Reshaping a minibinder against a bacterial isomerase

Let's begin with a histidine, a side chain that can both share hydrogen bonds and offer a flat ring to lean against. This one sits on a helix of our target, 5-carboxymethyl-2-hydroxymuconate Delta-isomerase from Pseudomonadota, and faces the third helix of a 93-residue minibinder. Every structure and binding outcome we discuss is computed rather than measured.

Here is the target: MPHFIVEYSANIEKELDLPAFLPKIRDKAVETGVFPLGGVRVRAARRDHYVVADGAPENAFVHVTARLREGRPFEVRKEAGNAIFEVICDHLQPIFDSRPLGISFEMQEIDMDFNFKKNNLHRIMREKYPEKNL

And here is the starting binder: GLSPADRRELARLERQAQALEREDRRLIRAAGRRASSLSPAELAYVERQAASEARQVQEIEAKYGPNNPGADNILDMLIENSYALDNIVRYAR

Computed backbone of the complex, before any changes:
């Protein structure tokens, strides 16, 4: 685990380039050394019903939520969070330059006592990429 | 699939991994909000525990290799726990 959930206003879907965006989030999350590849899941949800600021139709948002297992220290979460947010902002920069856009990112911990999992991706990733420390 | 003997051994290893997960949870919560709150002795213990769990992953992989999905739960627990413990040590120093 973690889960990265990208929510975005429908008015930027064609500019967003999700096939390029979502892997960048995954790759940075792994690059930080905080998260094993076999636990990383990234997805996006279009929001068709929204109001951003004064409601002008060009106003847009992207909000990313990371759901991660509790227990990483503040220093670890702050450093990883800053690195991941940098990638989010870098990808969105052309949209940010062309229209009103709010970008935000938050990290939320999942209680270890209520974190239920069944996952074969750790094994598969380690078999597939034995040269990486996954 | 797995032989009956391999299934029994993996079930035993899964119970051991569950016990390690409970101990790791205690250590992670004892580290508190800041990795720097741990004493040098506590950090050394966490570092040894992370290394031990990483070795167990390698041993399970060597014995059962690819095509053994019966090890999925054990590997999930050990890999996730070893990452969390290792991150505590790396950022406490």
């Amino acid at each position: 685990m973690p889960h990265f959930i990208v929510e975005y206003s429908a008015n930027i879907e064609k500019e967003l380039d999700l096939p390029a965006f979502l892997p960048k989030i995954r790759d940075k999350a792994v690059e930080t050394g905080v998260f094993p590849l076999g636990g990383v899941r990234v997805r996006a949800a279009r929001r068709d019903h929204y109001v951003v600021a004064d409601g002008a139709p060009e106003n847009a948002f992207v909000h990313v939520t990371a759901r991660l297992r509790e227990g990483r220290p503040f220093e670890v979460r702050k450093e990883a969070g800053n690195a991941i947010f940098e990638v989010i902002c870098d990808h969105l920069q052309p949209i940010f330059d062309s229209r009103p856009l709010g970008i935000s990112f938050e990290m939320q911990e999942i209680d270890m006592d209520f974190n239920f999992k069944k996952n074969n991706l750790h094994r598969i990733m380690r078999e597939k990429y034995p040269e990486k420390n996954l | 699939g797995l032989s009956p003997a391999d299934r029994r051994e993996l079930a035993r290893l899964e119970r051991q991994a569950q016990a390690l997960e409970r101990e790791d949870r205690r250590l992670i919560r004892a580290a508190g909000r800041r990795a720097s709150s741990l004493s040098p002795a506590e950090l050394a213990y966490v570092e040894r525990q992370a290394a031990s769990e990483a070795r167990q992953v390698q041993e399970i992989e060597a014995k059962y290799g690819p095509n053994n999905p019966g090890a999925d739960n054990i590997l999930d627990m050990l890999i996730e726990n070893s990452y969390a413990l290792d991150n505590i040590v790396r950022y406490a120093r």

Our histidine is H122. Names like that always mean target residues, while numbered positions always belong to the binder. Each round modifies the baseline, the best design so far.

In round one, if we introduce R to Y at position 34 and V to A at position 57, what we see is steady predicted binding. Position 34, in a loop, trades contact with E75 for F74, while position 57, on the second helix, only grazes R126 either way. We keep the baseline.

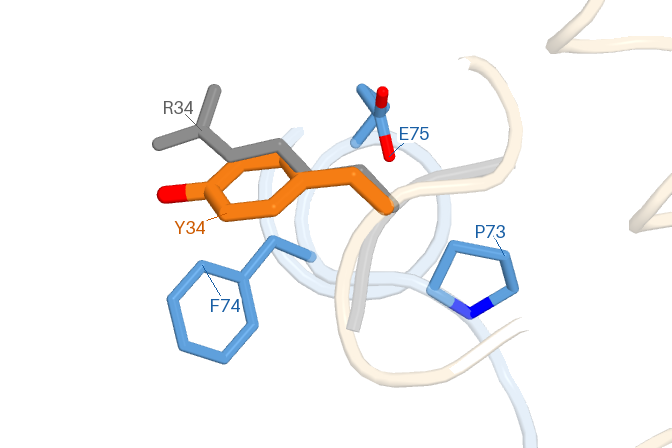
R to Y at position 34 near P73, F74 and E75, with the old side chain gray, the new one orange and the target's residues blue. Throughout, dashed lines are the polar contacts of just the one model drawn; the text counts only contacts that most of the models share.

In round two, R to A at position 29, P to I at position 66 and Y to F at position 83 give a predicted affinity that is conserved. The first helix loses the arginine's salt bridges to E70, D111 and D113, and loop position 66 still meets E127. On the third helix, phenylalanine loses L134 and the hydrogen bond to N133's backbone but stays against F35 and P36, suggesting that the ring matters more than the hydroxyl. Nothing carries forward.

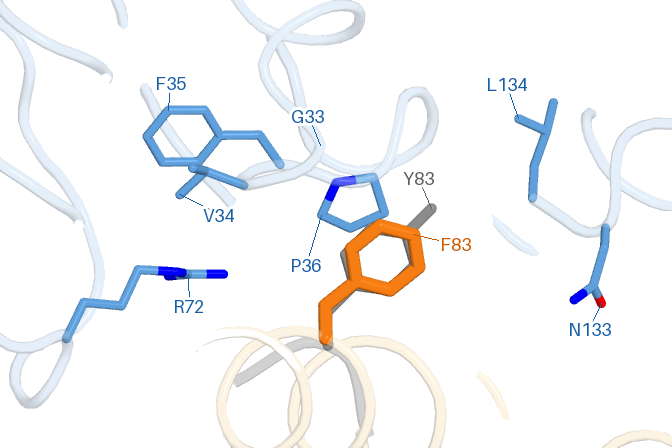
Y to F at position 83, with F35, P36, N133 and L134.

After round three's R to M at position 29 and N to E at position 87, the binder is predicted to hold on more loosely than the baseline does. It has no reliable placement, so we cannot read new contacts. The asparagine, on the third helix, bonded to V34's backbone beside V76, and a longer, charged side chain may fit poorly there. We drop both.

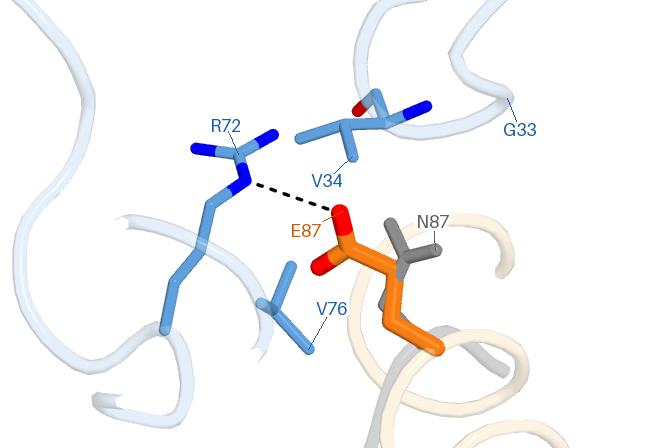
N to E at position 87, near V34 and V76.

If we introduce R to L at position 34 and P to K at position 69 in round four, modelled binding stays steady. Leucine largely lets go of E75, and position 69, on the third helix, only brushes R123 before and after. Both look peripheral, and the baseline stands.

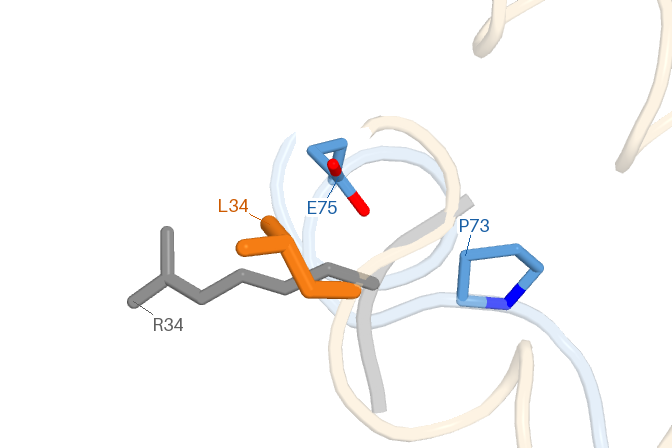
R to L at position 34, beside P73 and E75.

Round five's lone substitution, E to Y at position 80, gives a predicted affinity that is compromised, with no dependable pose. This third-helix glutamate rests against H122 and hydrogen-bonds to both it and M1's backbone. A bulky, neutral ring probably cannot reproduce that arrangement, so glutamate stays.

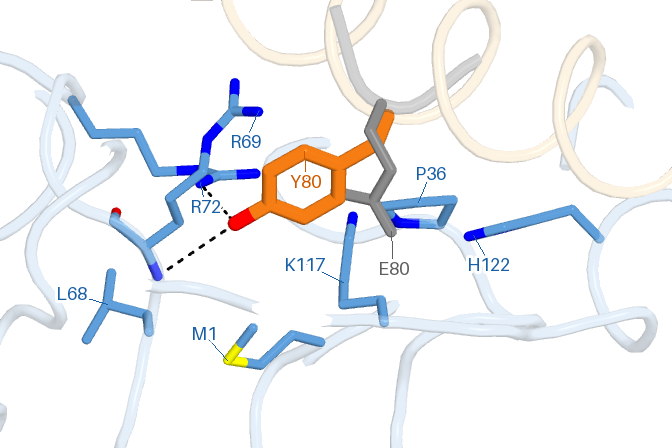
E to Y at position 80, among M1, R69, K117 and H122.

After R to M at position 34 and Y to S at position 83 in round six, the predicted hold is looser than the baseline's, and the placement is uncertain. Position 34 has tolerated other residues, so suspicion falls on serine, which has no ring to cover F35 and P36. Neither is kept.

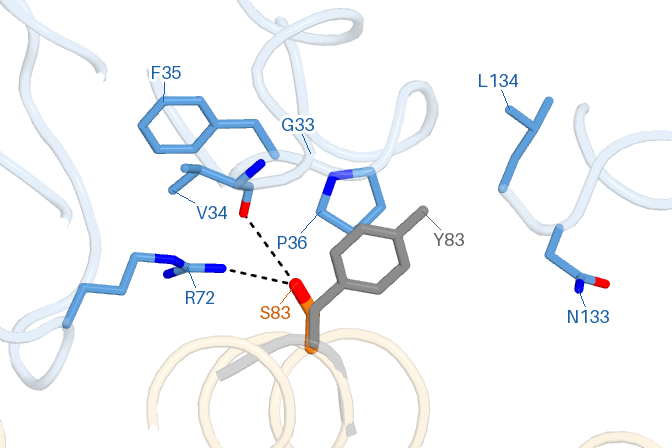
Y to S at position 83, facing F35 and P36.

If we introduce A to I at position 84 and Y to Q at position 91 in round seven, we see tighter predicted binding. Both lie on the third helix. Alanine hardly reached R72, whereas isoleucine nestles against R69, G71 and R72. Glutamine gives up tyrosine's hydrogen bond to E79 for bonds to the backbones of E75 and V76. Either could be responsible, and the pair becomes our baseline.

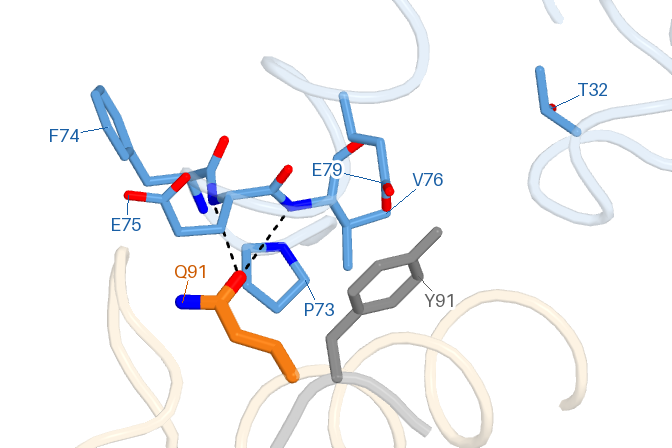
Y to Q at position 91, with P73, E75, V76 and E79.

In round eight, R to Q at position 25, E to F at position 80 and N to D at position 81 give a predicted affinity that is severely compromised. No trustworthy pose emerges. We have replaced the first-helix arginine that held M112 and D113, the glutamate at H122, and an asparagine bonded to R69. The blame cannot be divided, and all are discarded.

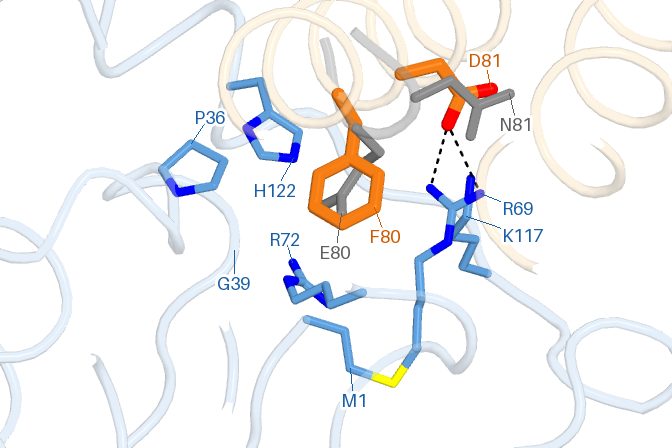
E to F at position 80 and N to D at position 81, near M1, R69 and H122.

After round nine's R to Y at position 29 and P to V at position 69, the modelled hold is about as tight as the baseline's. Valine meets R123 as proline did. Tyrosine abandons M112 and D113, so that salt bridge again appears dispensable. The baseline is unchanged.

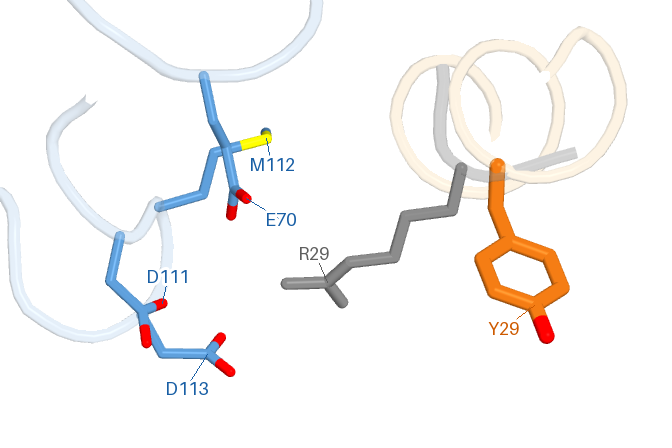
R to Y at position 29, near M112 and D113.

If we introduce I to V at position 28, E to K at position 61 and E to Q at position 80 in round ten, predicted binding is much looser, without a credible pose. Valine shortens a first-helix contact with G71 and M112, lysine puts a positive charge where the second helix paired with R126, and glutamine removes the charge beside H122. Any might hurt, and none is retained.

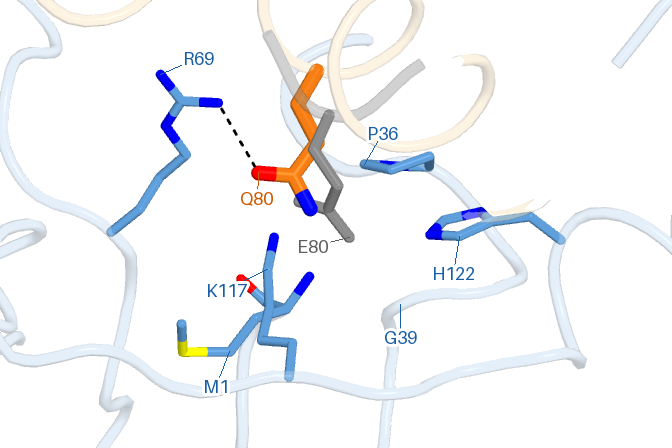
E to Q at position 80, with M1, R69 and H122.

In round eleven, R to N at position 29, V to W at position 57 and I to Q at position 84 give a badly compromised predicted affinity. Asparagine loses M112 and D113, while tryptophan reaches R126. Glutamine hydrogen-bonds to R69 and E70's backbone but leaves G71 and R72. Perhaps those bonds cannot replace a snug hydrophobic fit, though the tryptophan's bulk could also matter. We keep the baseline.

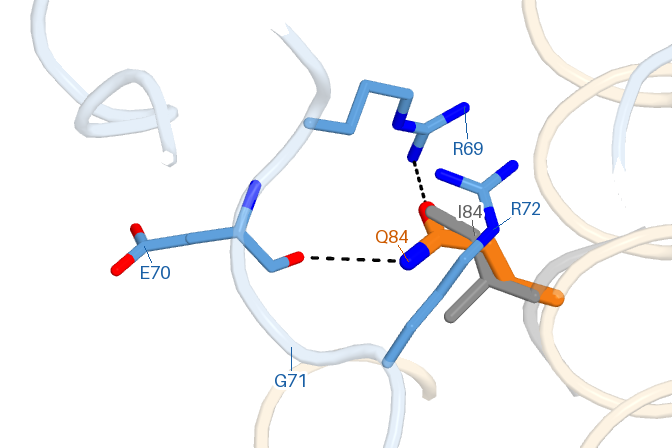
I to Q at position 84, along R69, E70, G71 and R72.

After round twelve's R to Q at position 55, N to S at position 67 and N to S at position 87, the binder is predicted to hold on more tightly than the baseline does. Position 55, on the second helix, has no lasting target contact, and loop position 67 only skims the surface. Serine at position 87 loses the bond to V34 but stays against V76, which the arginine at position 90 now touches too. A smaller residue may let the helix settle, but the contacts offer no clear explanation. All three carry forward.

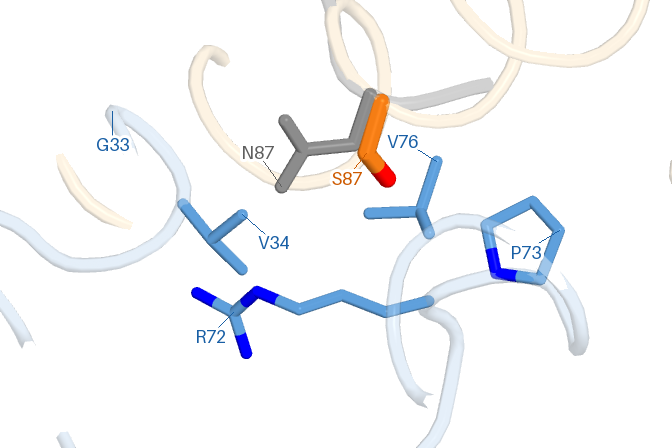
N to S at position 87, near V34 and V76.

If we introduce I to M at position 28 and E to R at position 80 in round thirteen, we see far looser predicted binding and no convincing placement. The glutamate now also touches R69, with K117 nearby, so arginine there plausibly meets repulsion. The methionine's share is unknown, and both are set aside.

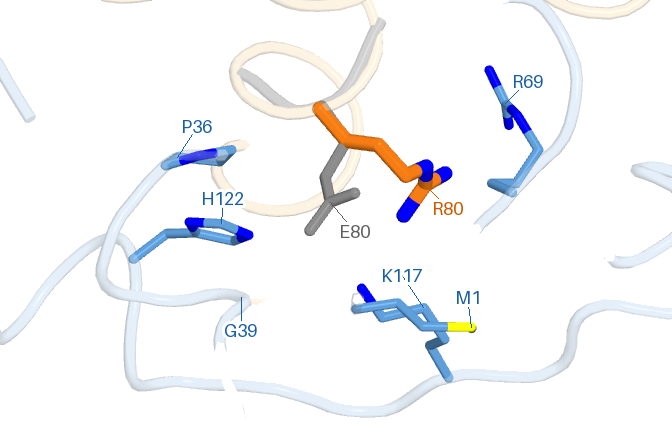
E to R at position 80, among M1, R69, K117 and H122.

In round fourteen, I to L at position 28 alone gives a predicted affinity that is improved. Isoleucine lay against G71 and M112, whereas leucine rests on P73, and the arginine at position 25 gains a salt bridge to E70. The two side chains are the same size, so branching probably changes how the helix seats. Leucine joins the baseline.

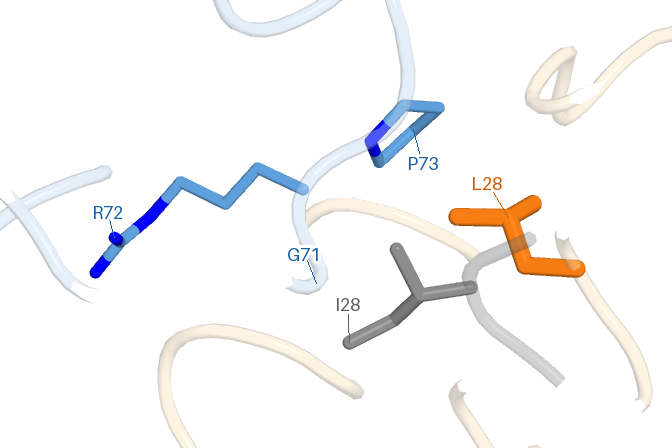
I to L at position 28 beside G71, R72 and P73, with the old binder laid onto the new pose.

After R to E at position 33 and R to F at position 34 in round fifteen, the predicted hold is much looser than the baseline's. Glutamate keeps the loop's backbone bond to F74 and swaps a salt bridge with E109 for one with R77, relieving a like-charge encounter. Phenylalanine still touches F74 and E75. These contacts hardly explain the drop, although position 28 does lose P73. Both arginines stay.

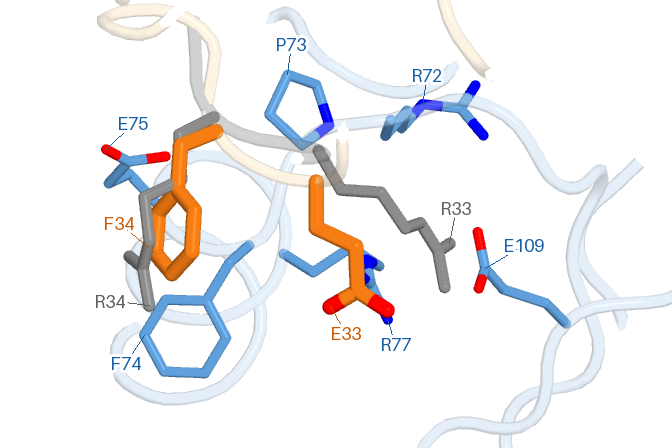
R to E at position 33 and R to F at position 34, with F74, E75, R77 and E109.

If we introduce P to T at position 66 and M to E at position 77 in round sixteen, we see tighter predicted binding. Threonine meets E127 just as proline did. On the third helix, methionine scarcely reached R69, but glutamate forms salt bridges with R69 and K117. That charge match is the likelier cause, though it is not tested alone. We keep both.

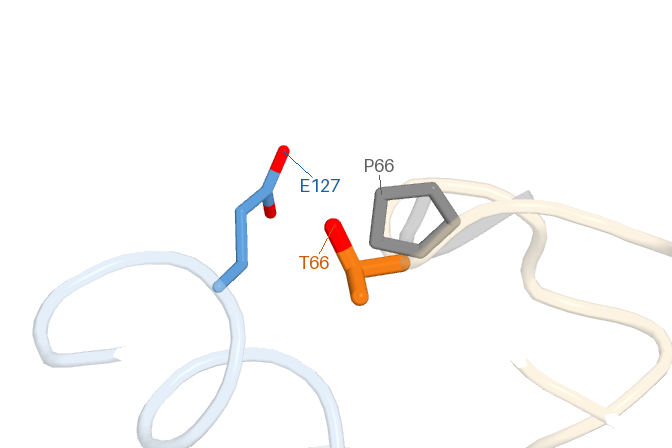
P to T at position 66, beside E127.

This is the best design overall, with a confidently modelled interface and predicted binding far better than the start's: GLSPADRRELARLERQAQALEREDRRLLRAAGRRASSLSPAELAYVERQAASEAQQVQEIEAKYGTSNPGADNILDELIENSYILDSIVRQAR

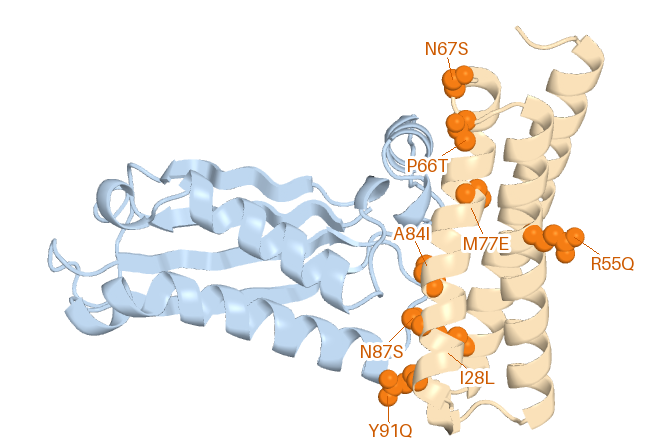
The whole final complex, target pale blue and binder pale orange, with side chains that differ from the start as orange spheres.

So what does this target want? The predictions favor an acidic third helix facing H122 and its basic neighbors, with aspartates at positions 72 and 76 and glutamates at positions 77 and 80. Position 80 has the strongest support, since every design that replaces its glutamate fares worse. They also favor leucine at position 28 against P73 and, on evidence from combined substitutions, an aromatic ring at position 83 over F35 and P36, isoleucine at position 84, a small serine at position 87 and glutamine at position 91.

Positions 29, 34 and 69 appear more forgiving. The predictions argue against bulk or positive charge at position 80 and, less directly, against losing the ring at position 83, placing glutamate at position 87, or reversing the charges at positions 33 and 61.